Q: The target is large ribosomal subunit protein uL23 from Spirochaetia, possibly just one domain of it.

Target sequence: MDYNDVIIRPVLSEKSTELSESAKYVFRVSLKANKHMIKKAVKEIFNVTAERVNVLIVRGKQKRVRHQYGITPAWKKAIVTLKEGEKIDLFENQ

Starting minibinder: SEEAAEEALRRLRRLRRRYRRLPPEEAMLFKFLKYRIVKSGDLEGILREIDRDYRPYPRRTRRVLRAYKRAIEEVLAQ

Predicted starting complex, target first:
Amino acid sequence: MDYNDVIIRPVLSEKSTELSESAKYVFRVSLKANKHMIKKAVKEIFNVTAERVNVLIVRGKQKRVRHQYGITPAWKKAIVTLKEGEKIDLFENQ
Amino acid sequence: SEEAAEEALRRLRRLRRRYRRLPPEEAMLFKFLKYRIVKSGDLEGILREIDRDYRPYPRRTRRVLRAYKRAIEEVLAQ
Repeated sequence: MDYNDVIIRPVLSEKSTELSESAKYVFRVSLKANKHMIKKAVKEIFNVTAERVNVLIVRGKQKRVRHQYGITPAWKKAIVTLKEGEKIDLFENQ
Repeated sequence: SEEAAEEALRRLRRLRRRYRRLPPEEAMLFKFLKYRIVKSGDLEGILREIDRDYRPYPRRTRRVLRAYKRAIEEVLAQ
């Protein structure tokens, strides 16, 4: 699996905002991704070293579309904790 | 095309300066989007991702995403 396909997108929520203040960042990742792949992807994309990656599966939710019910697909959440002293450079130094 | 991707990046940098004080996780989203443009050059794919995967974002974030989307659309219309 290409490292470009490991991280699907950052997760933005009130809780993720609070986590980012303590160097913890939340991503939706490929269901096939493991902690090792996620650490490498974070290094490649953001040029930072993860100290810890916690992964969990978020269950699908029941969803109603017209007269049908379905369950949304499960997805994998990764919480990435950066090494002490590292942070993602979020300012544009262009 | 490579020229289209470069023009899109240039326009997004100008927009990012306009929105320079974003919360960290929003800034991270836009850094991630720029990374995807550099790696793939697939502007149409990026527009689809914005429409599909980013709609639940907070209102402020969606406003900035719409500006990014419009900039990319303008490049593609050239």

How does this binder sit?

A: The structures and effects on binding described here are all computed, presumably reasonable estimates rather than measurements. The binder leans mainly on its second helix. There, M28 and F32 cover a hydrophobic patch around the target's P10 and F46, A27 meets target L90, and Y35 hydrogen-bonds to target N4. Further along, binder D53 and Y57 hydrogen-bond to the target strand carrying R9 and P10. This design is the initial parent sequence, the reference until a candidate improves on it.

Q: Binder M28 nestles among the target's P10, Y25, F27, F46 and I88. Suppose I introduce M28→R. What happens to predicted binding?

A: It decreases, and the candidate has no reliable placement on the target. Arginine probably brings a charge into a greasy pocket that cannot compensate for it.

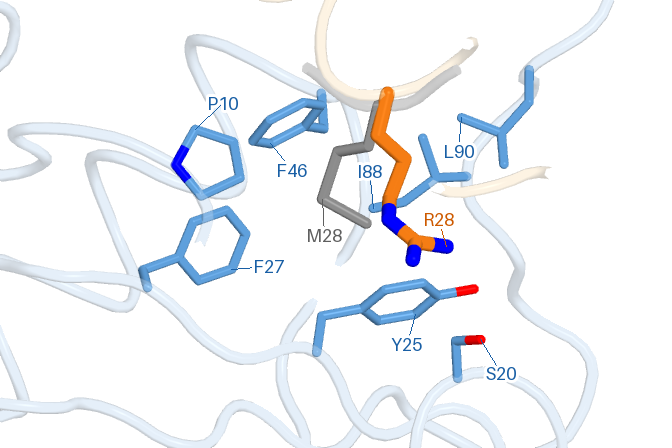
M28→R overlaid on the parent's pose near target P10, Y25, F46 and I88, with the old side chain gray, the new one orange and target residues blue. Dashes in these pictures mark polar contacts in a single prediction; the description keeps to bonds found in a majority of the models.

Q: Besides bonding to target N4, binder Y35 rests against target E44 and I45. Does Y35→T give the target a stronger partner than the parent sequence?

A: No, a weaker one is predicted, with its position uncertain. Threonine keeps a hydroxyl but is probably too short to span this site, and its branching suits a helix poorly.

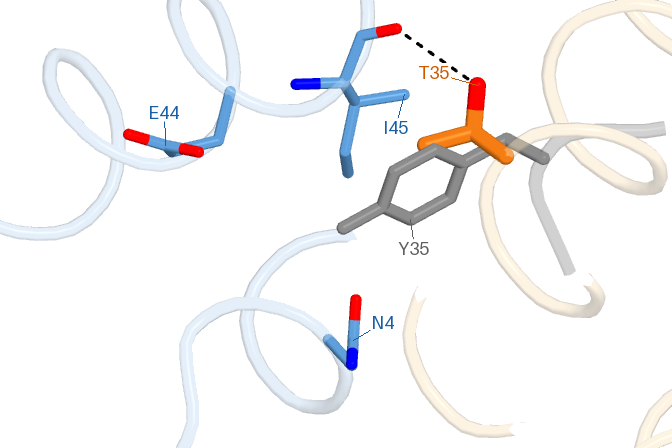
Y35→T beside target N4, E44 and I45.

Q: Y35→F removes only the hydroxyl that bonds to target N4. Does this candidate bind less well than the parent sequence?

A: No, it is predicted to bind about as well, and the parent stays. That suggests the ring matters more than the hydroxyl, though the arrangement is too uncertain to confirm that the packing survives.

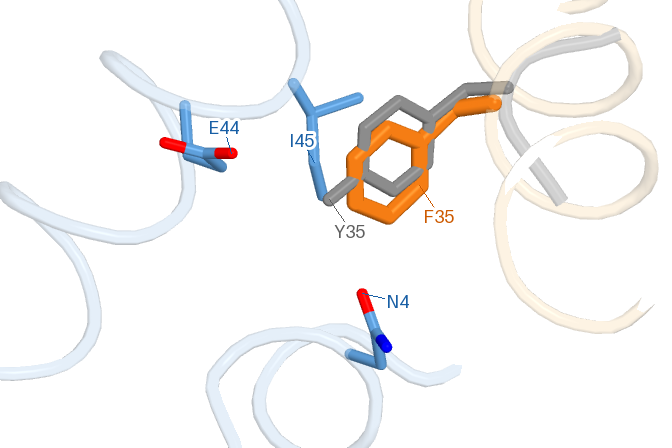
Y35→F with target N4, E44 and I45.

Q: Binder Y54, in a loop, only grazes target R9. Does Y54→R reduce the binder's affinity?

A: Yes, predicted affinity falls, and no dependable docking emerges. Repulsion from target R9 is conceivable, but so is the loss of a ring that supports the binder's loop.

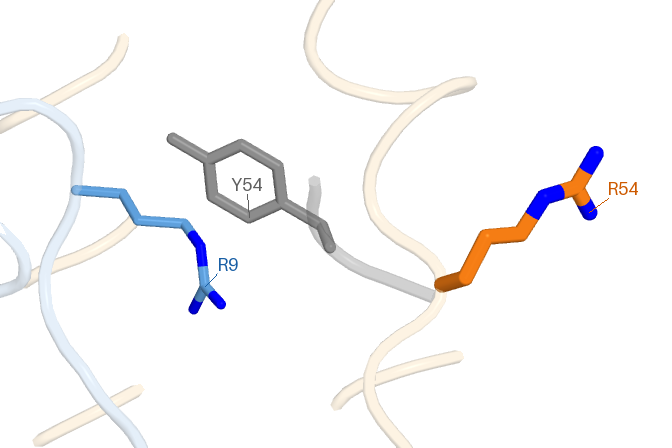
Y54→R overlaid on the parent's pose beside target R9.

Q: Binder F32 lies across the target's I7, I8, R9, P10, I45 and F46. In deciding what to keep, should I expect F32→L to bind worse than the parent sequence?

A: No, about the same is expected, so it is not adopted. Leucine retains only the contact with target I45. Elsewhere, binder E25 gains a hydrogen bond to target S16 and binder R36 one to the backbone of target I8, which may offset the lost packing.

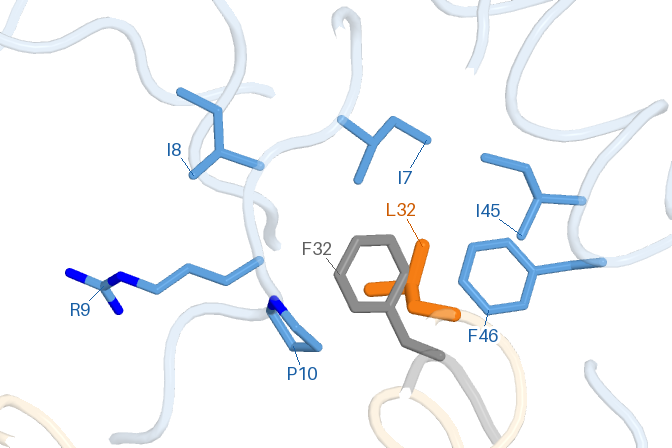
F32→L among target I7, I8, R9, P10, I45 and F46.

Q: Back at binder M28, in the pocket lined by target Y25, F27 and F46, what does M28→A do to binding?

A: Predicted binding drops, with no clear binding geometry. Alanine adds no charge, so simply leaving the pocket unfilled seems to be costly.

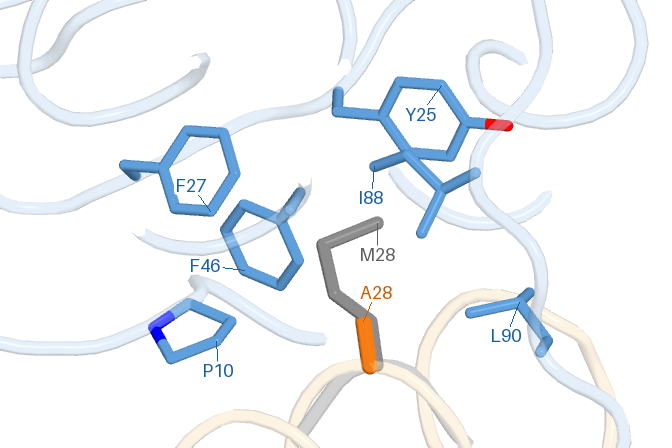
M28→A overlaid on the parent's pose near target P10, Y25, F27 and F46.

Q: Would Y54→S, replacing the binder ring that brushes target R9, make a stronger partner?

A: No, a weaker one in the prediction, and its placement is unresolved. Since neutral serine also loses, repulsion alone cannot account for this position. Tyrosine may help shape the loop, but its faint target contact explains little.

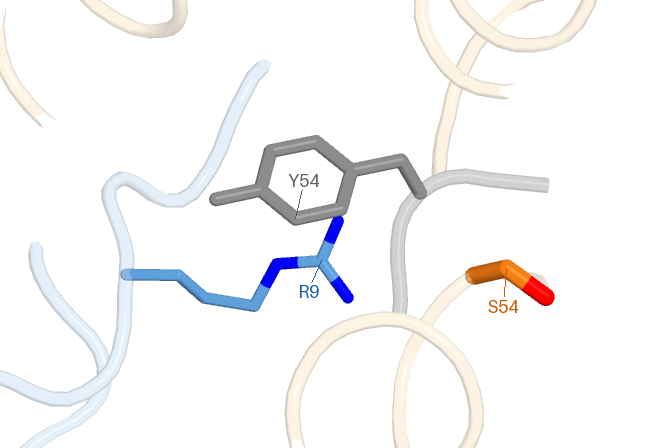
Y54→S next to target R9.

Q: Binder E26 makes only glancing contact with target L12. Does the E26→D candidate bind less well?

A: Yes, less well as modelled, and without a trustworthy pose. The contacts offer little explanation. Aspartate keeps the charge but is less favorable in helices, so it may unsettle the binding helix.

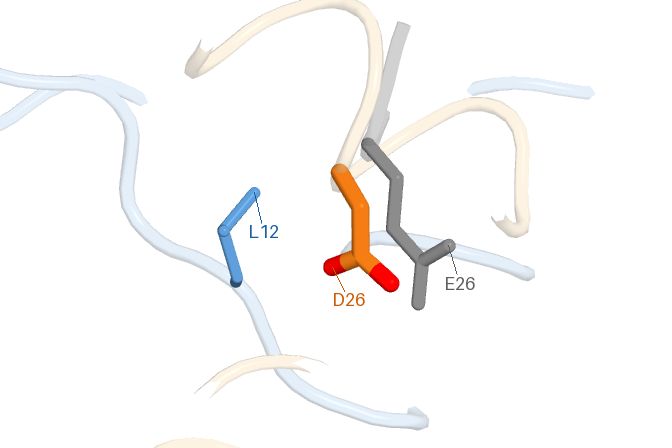
E26→D near target L12.

Q: Binder K39 leans against target N4. Does K39→M lower affinity?

A: Yes, computed affinity is lower, and where the binder sits becomes unclear. Methionine has similar length but no charge, which may suit this polar edge poorly, with acidic target E44 nearby.

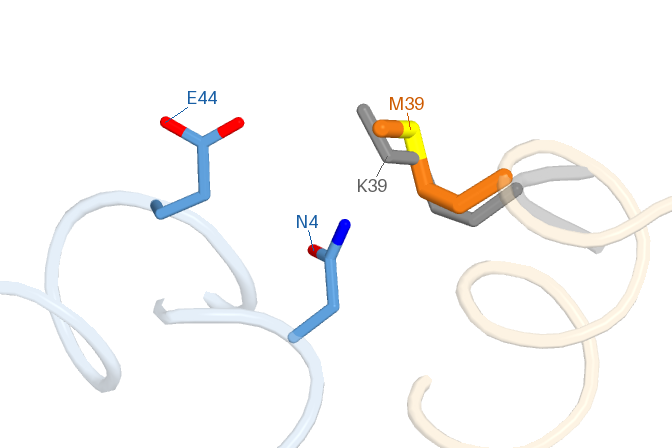
K39→M with target N4 and E44.

Q: Consider binder F32 again, spread over target I7 through P10, I45 and F46. Should F32→M bind worse than the parent sequence?

A: No, it is predicted to be about level, and phenylalanine stays. Methionine still reaches target I7, R9, P10 and F46, while binder P56 and Y57 pick up target R9. Together with leucine, this suggests that a sizable hydrophobic side chain suffices here without being aromatic.

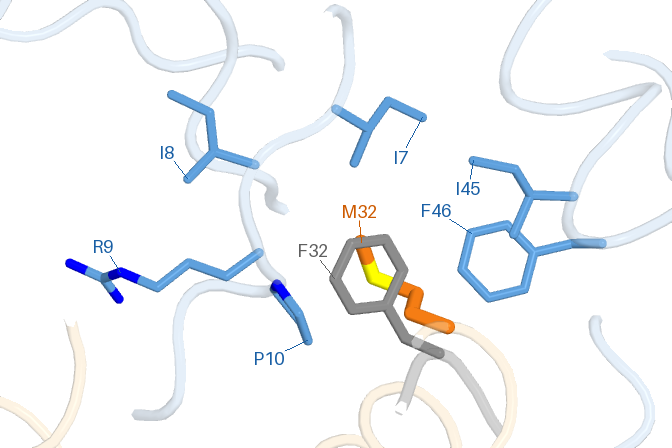
F32→M among target I7, R9, P10 and F46.

Q: Binder L29 sits against target P10 and L12. If I introduce L29→S, how does binding respond?

A: It is predicted to weaken, and no convincing complex appears. Small, polar serine probably cannot cover those nonpolar side chains, and it supports a helix less well than leucine.

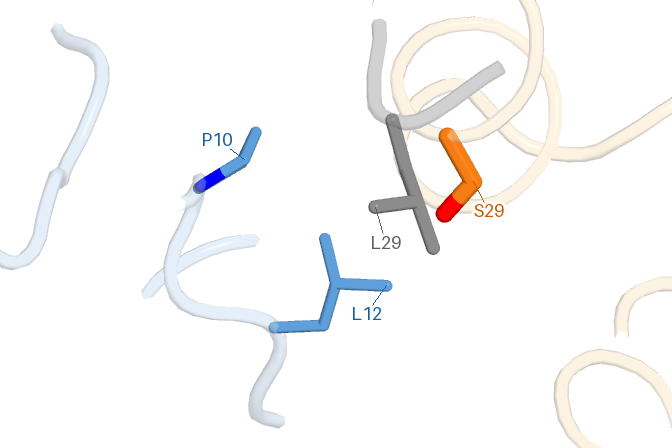
L29→S overlaid on the parent's pose near target P10 and L12.

Q: Binder E26 only skims target L12. Does E26→L give the target a stronger partner?

A: No, an equivalent one is predicted, so the parent is unchanged. Leucine also just skims target L12. Binder E49 gains contact with target I8, while binder Y57 loses its hydrogen bond to target P10. Since leucine is tolerated and aspartate is not, helix preference may count for more here than charge.

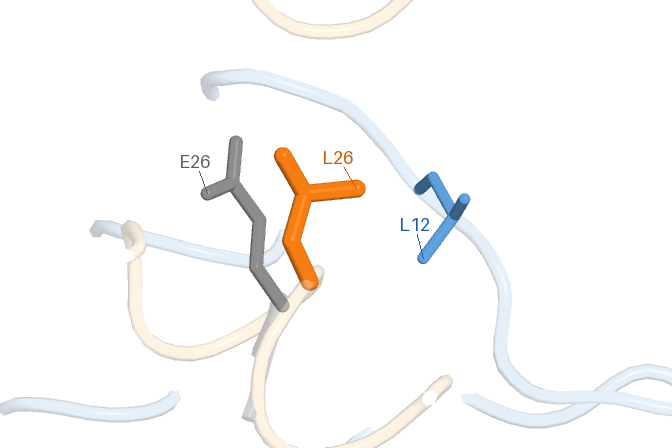
E26→L near target L12.

Q: Binder Y35 spans target N4, E44 and I45. Does Y35→N bind less well than the parent sequence?

A: Yes, the prediction is poorer, and the docking is doubtful. Asparagine can form hydrogen bonds, but it presumably lacks the ring's reach and packing surface.

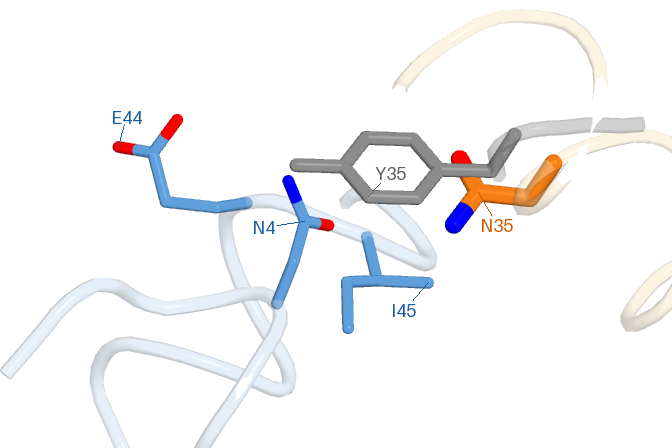
Y35→N beside target N4, E44 and I45.

Q: Y35→K puts a positive charge where the binder's ring meets target E44 and I45. Does it reduce affinity?

A: Yes, predicted affinity declines, with no settled pose to show whether lysine pairs with target E44. Only phenylalanine matches tyrosine among the substitutions here, which points to a need for a broad aromatic surface.

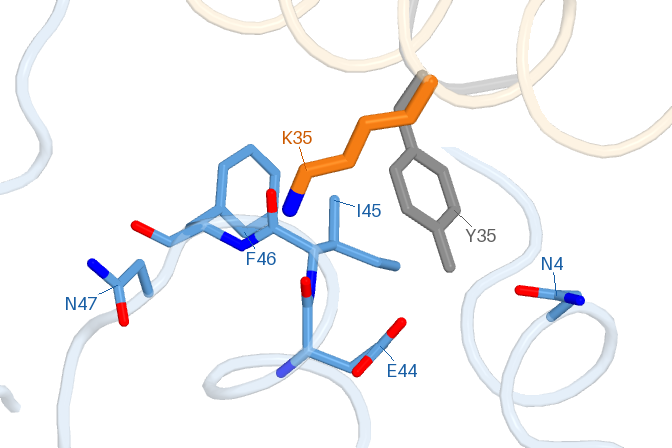
Y35→K overlaid on the parent's pose near target N4, E44, I45 and F46.

Q: Binder M28 fills the hollow between target P10, Y25, F27, F46 and I88. Should I expect M28→Q to bind worse?

A: Yes, worse than the parent sequence by prediction, and its placement cannot be trusted. Glutamine is close to methionine in size but polar. Alongside arginine and alanine, it suggests that the pocket needs both bulk and hydrophobic character.

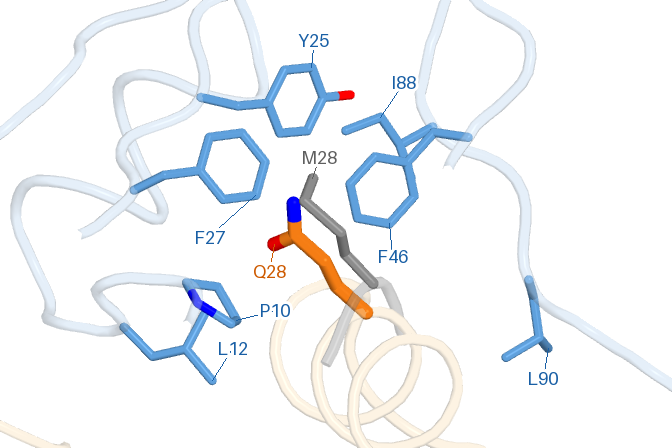
M28→Q among target P10, Y25, F27, F46 and I88.

Q: Binder E25 touches target L12 and T17 and hydrogen-bonds to that threonine. What happens to binding with E25→N?

A: Predicted binding increases, and this candidate becomes the parent sequence. Asparagine keeps the contact with target L12 and the hydrogen bond to target T17. Binder P24 now meets target Y25, although binder L29 loses target P10 and binder F32 loses target I45. A shorter, neutral side chain may preserve the bond while avoiding the cost of partly burying a charge.

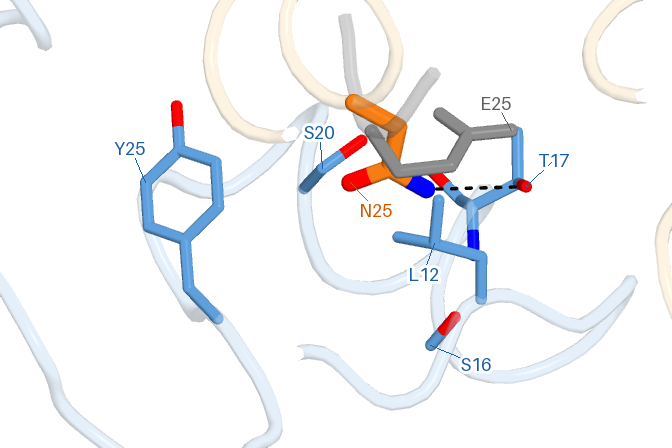
E25→N with target L12, S16, T17, S20 and Y25.

Q: In this parent, binder F30 rests on target E92. Does adding F30→Y give the target a stronger partner?

A: Yes, a far stronger one is predicted, and it becomes the parent sequence, carrying E25→N along. The tyrosine itself only brushes target Q94. Elsewhere, binder N25 gains a hydrogen bond to the backbone of target S13, and binder M28 reaches target L12 and L90, while binder F32 loses target F46. The hydroxyl may suit this polar edge and let the helix settle differently, but tyrosine's own contact does not explain so large a gain.

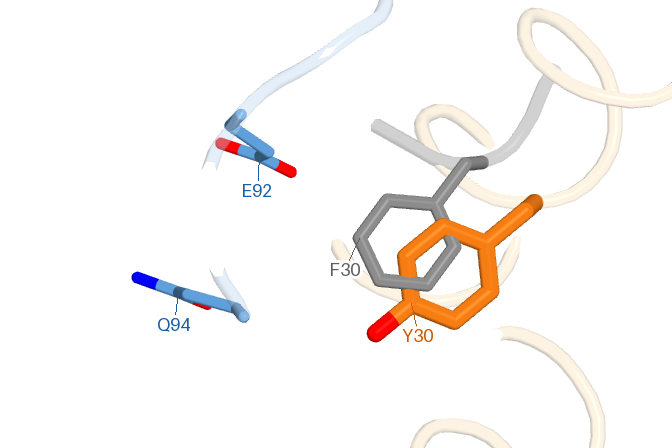
F30→Y near target E92 and Q94.

Q: Binder R17, in the first helix, has only a marginal contact with target Q94. Does R17→G bind less well than the parent sequence?

A: Yes, far less well in the prediction, so arginine stays. Glycine makes no consistent target contact. Binder R16 and R20 gain contacts with target L90 and F91, but binder M28 loses target L12 and L90, and binder D53 loses target I8. Glycine probably loosens the first helix and shifts the binding face.

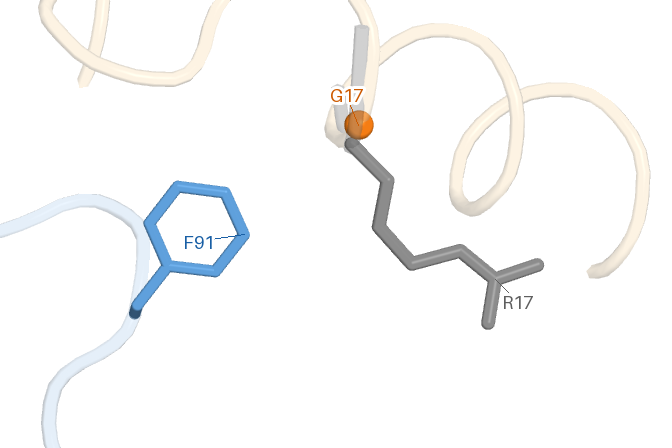
R17→G near target F91, with the old binder overlaid on the new pose.

Q: Which design comes out best overall?

A: The one combining E25→N and F30→Y, which is predicted to bind far better than the start and has a confidently modelled interface.

Final sequence: SEEAAEEALRRLRRLRRRYRRLPPNEAMLYKFLKYRIVKSGDLEGILREIDRDYRPYPRRTRRVLRAYKRAIEEVLAQ

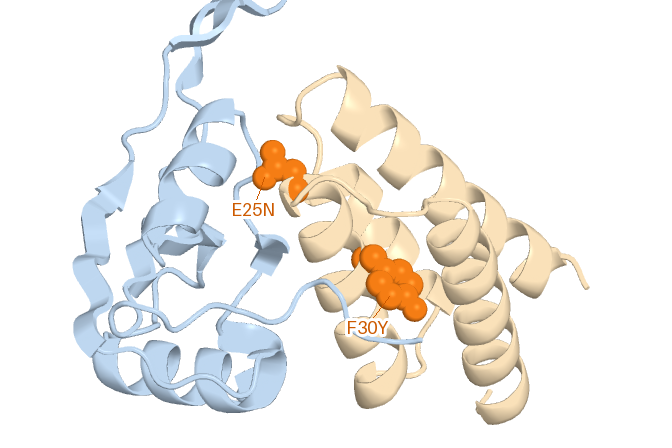
The whole final complex, with the target pale blue, the binder pale orange and the side chains that differ from the start as orange spheres.

Q: What does this target want from a binder?

A: The predictions favor a hydrophobic center with polar edges. On the binder, position 28 needs a long nonpolar side chain such as methionine for the pocket around target P10, Y25, F46 and I88. Position 32 accepts phenylalanine, leucine or methionine, position 35 prefers an aromatic ring against target E44 and I45, and position 29 favors leucine over serine.

At the edges, binder N25 hydrogen-bonds to target S13, S16 and T17, and tyrosine is favored at binder positions 30 and 54. In the final model, binder K31 and K34 form salt bridges with target E92, and binder K39 with target E44. Binder D53 and Y57 hold the strand at target R9 and P10.

The predictions argue against shrinking binder M28 or making it polar, removing the ring at 35 or 54, and trading the lysine at 39 for methionine. They also disfavor poor helix formers, such as glycine at 17 or aspartate at 26, even where the original side chain hardly meets the target.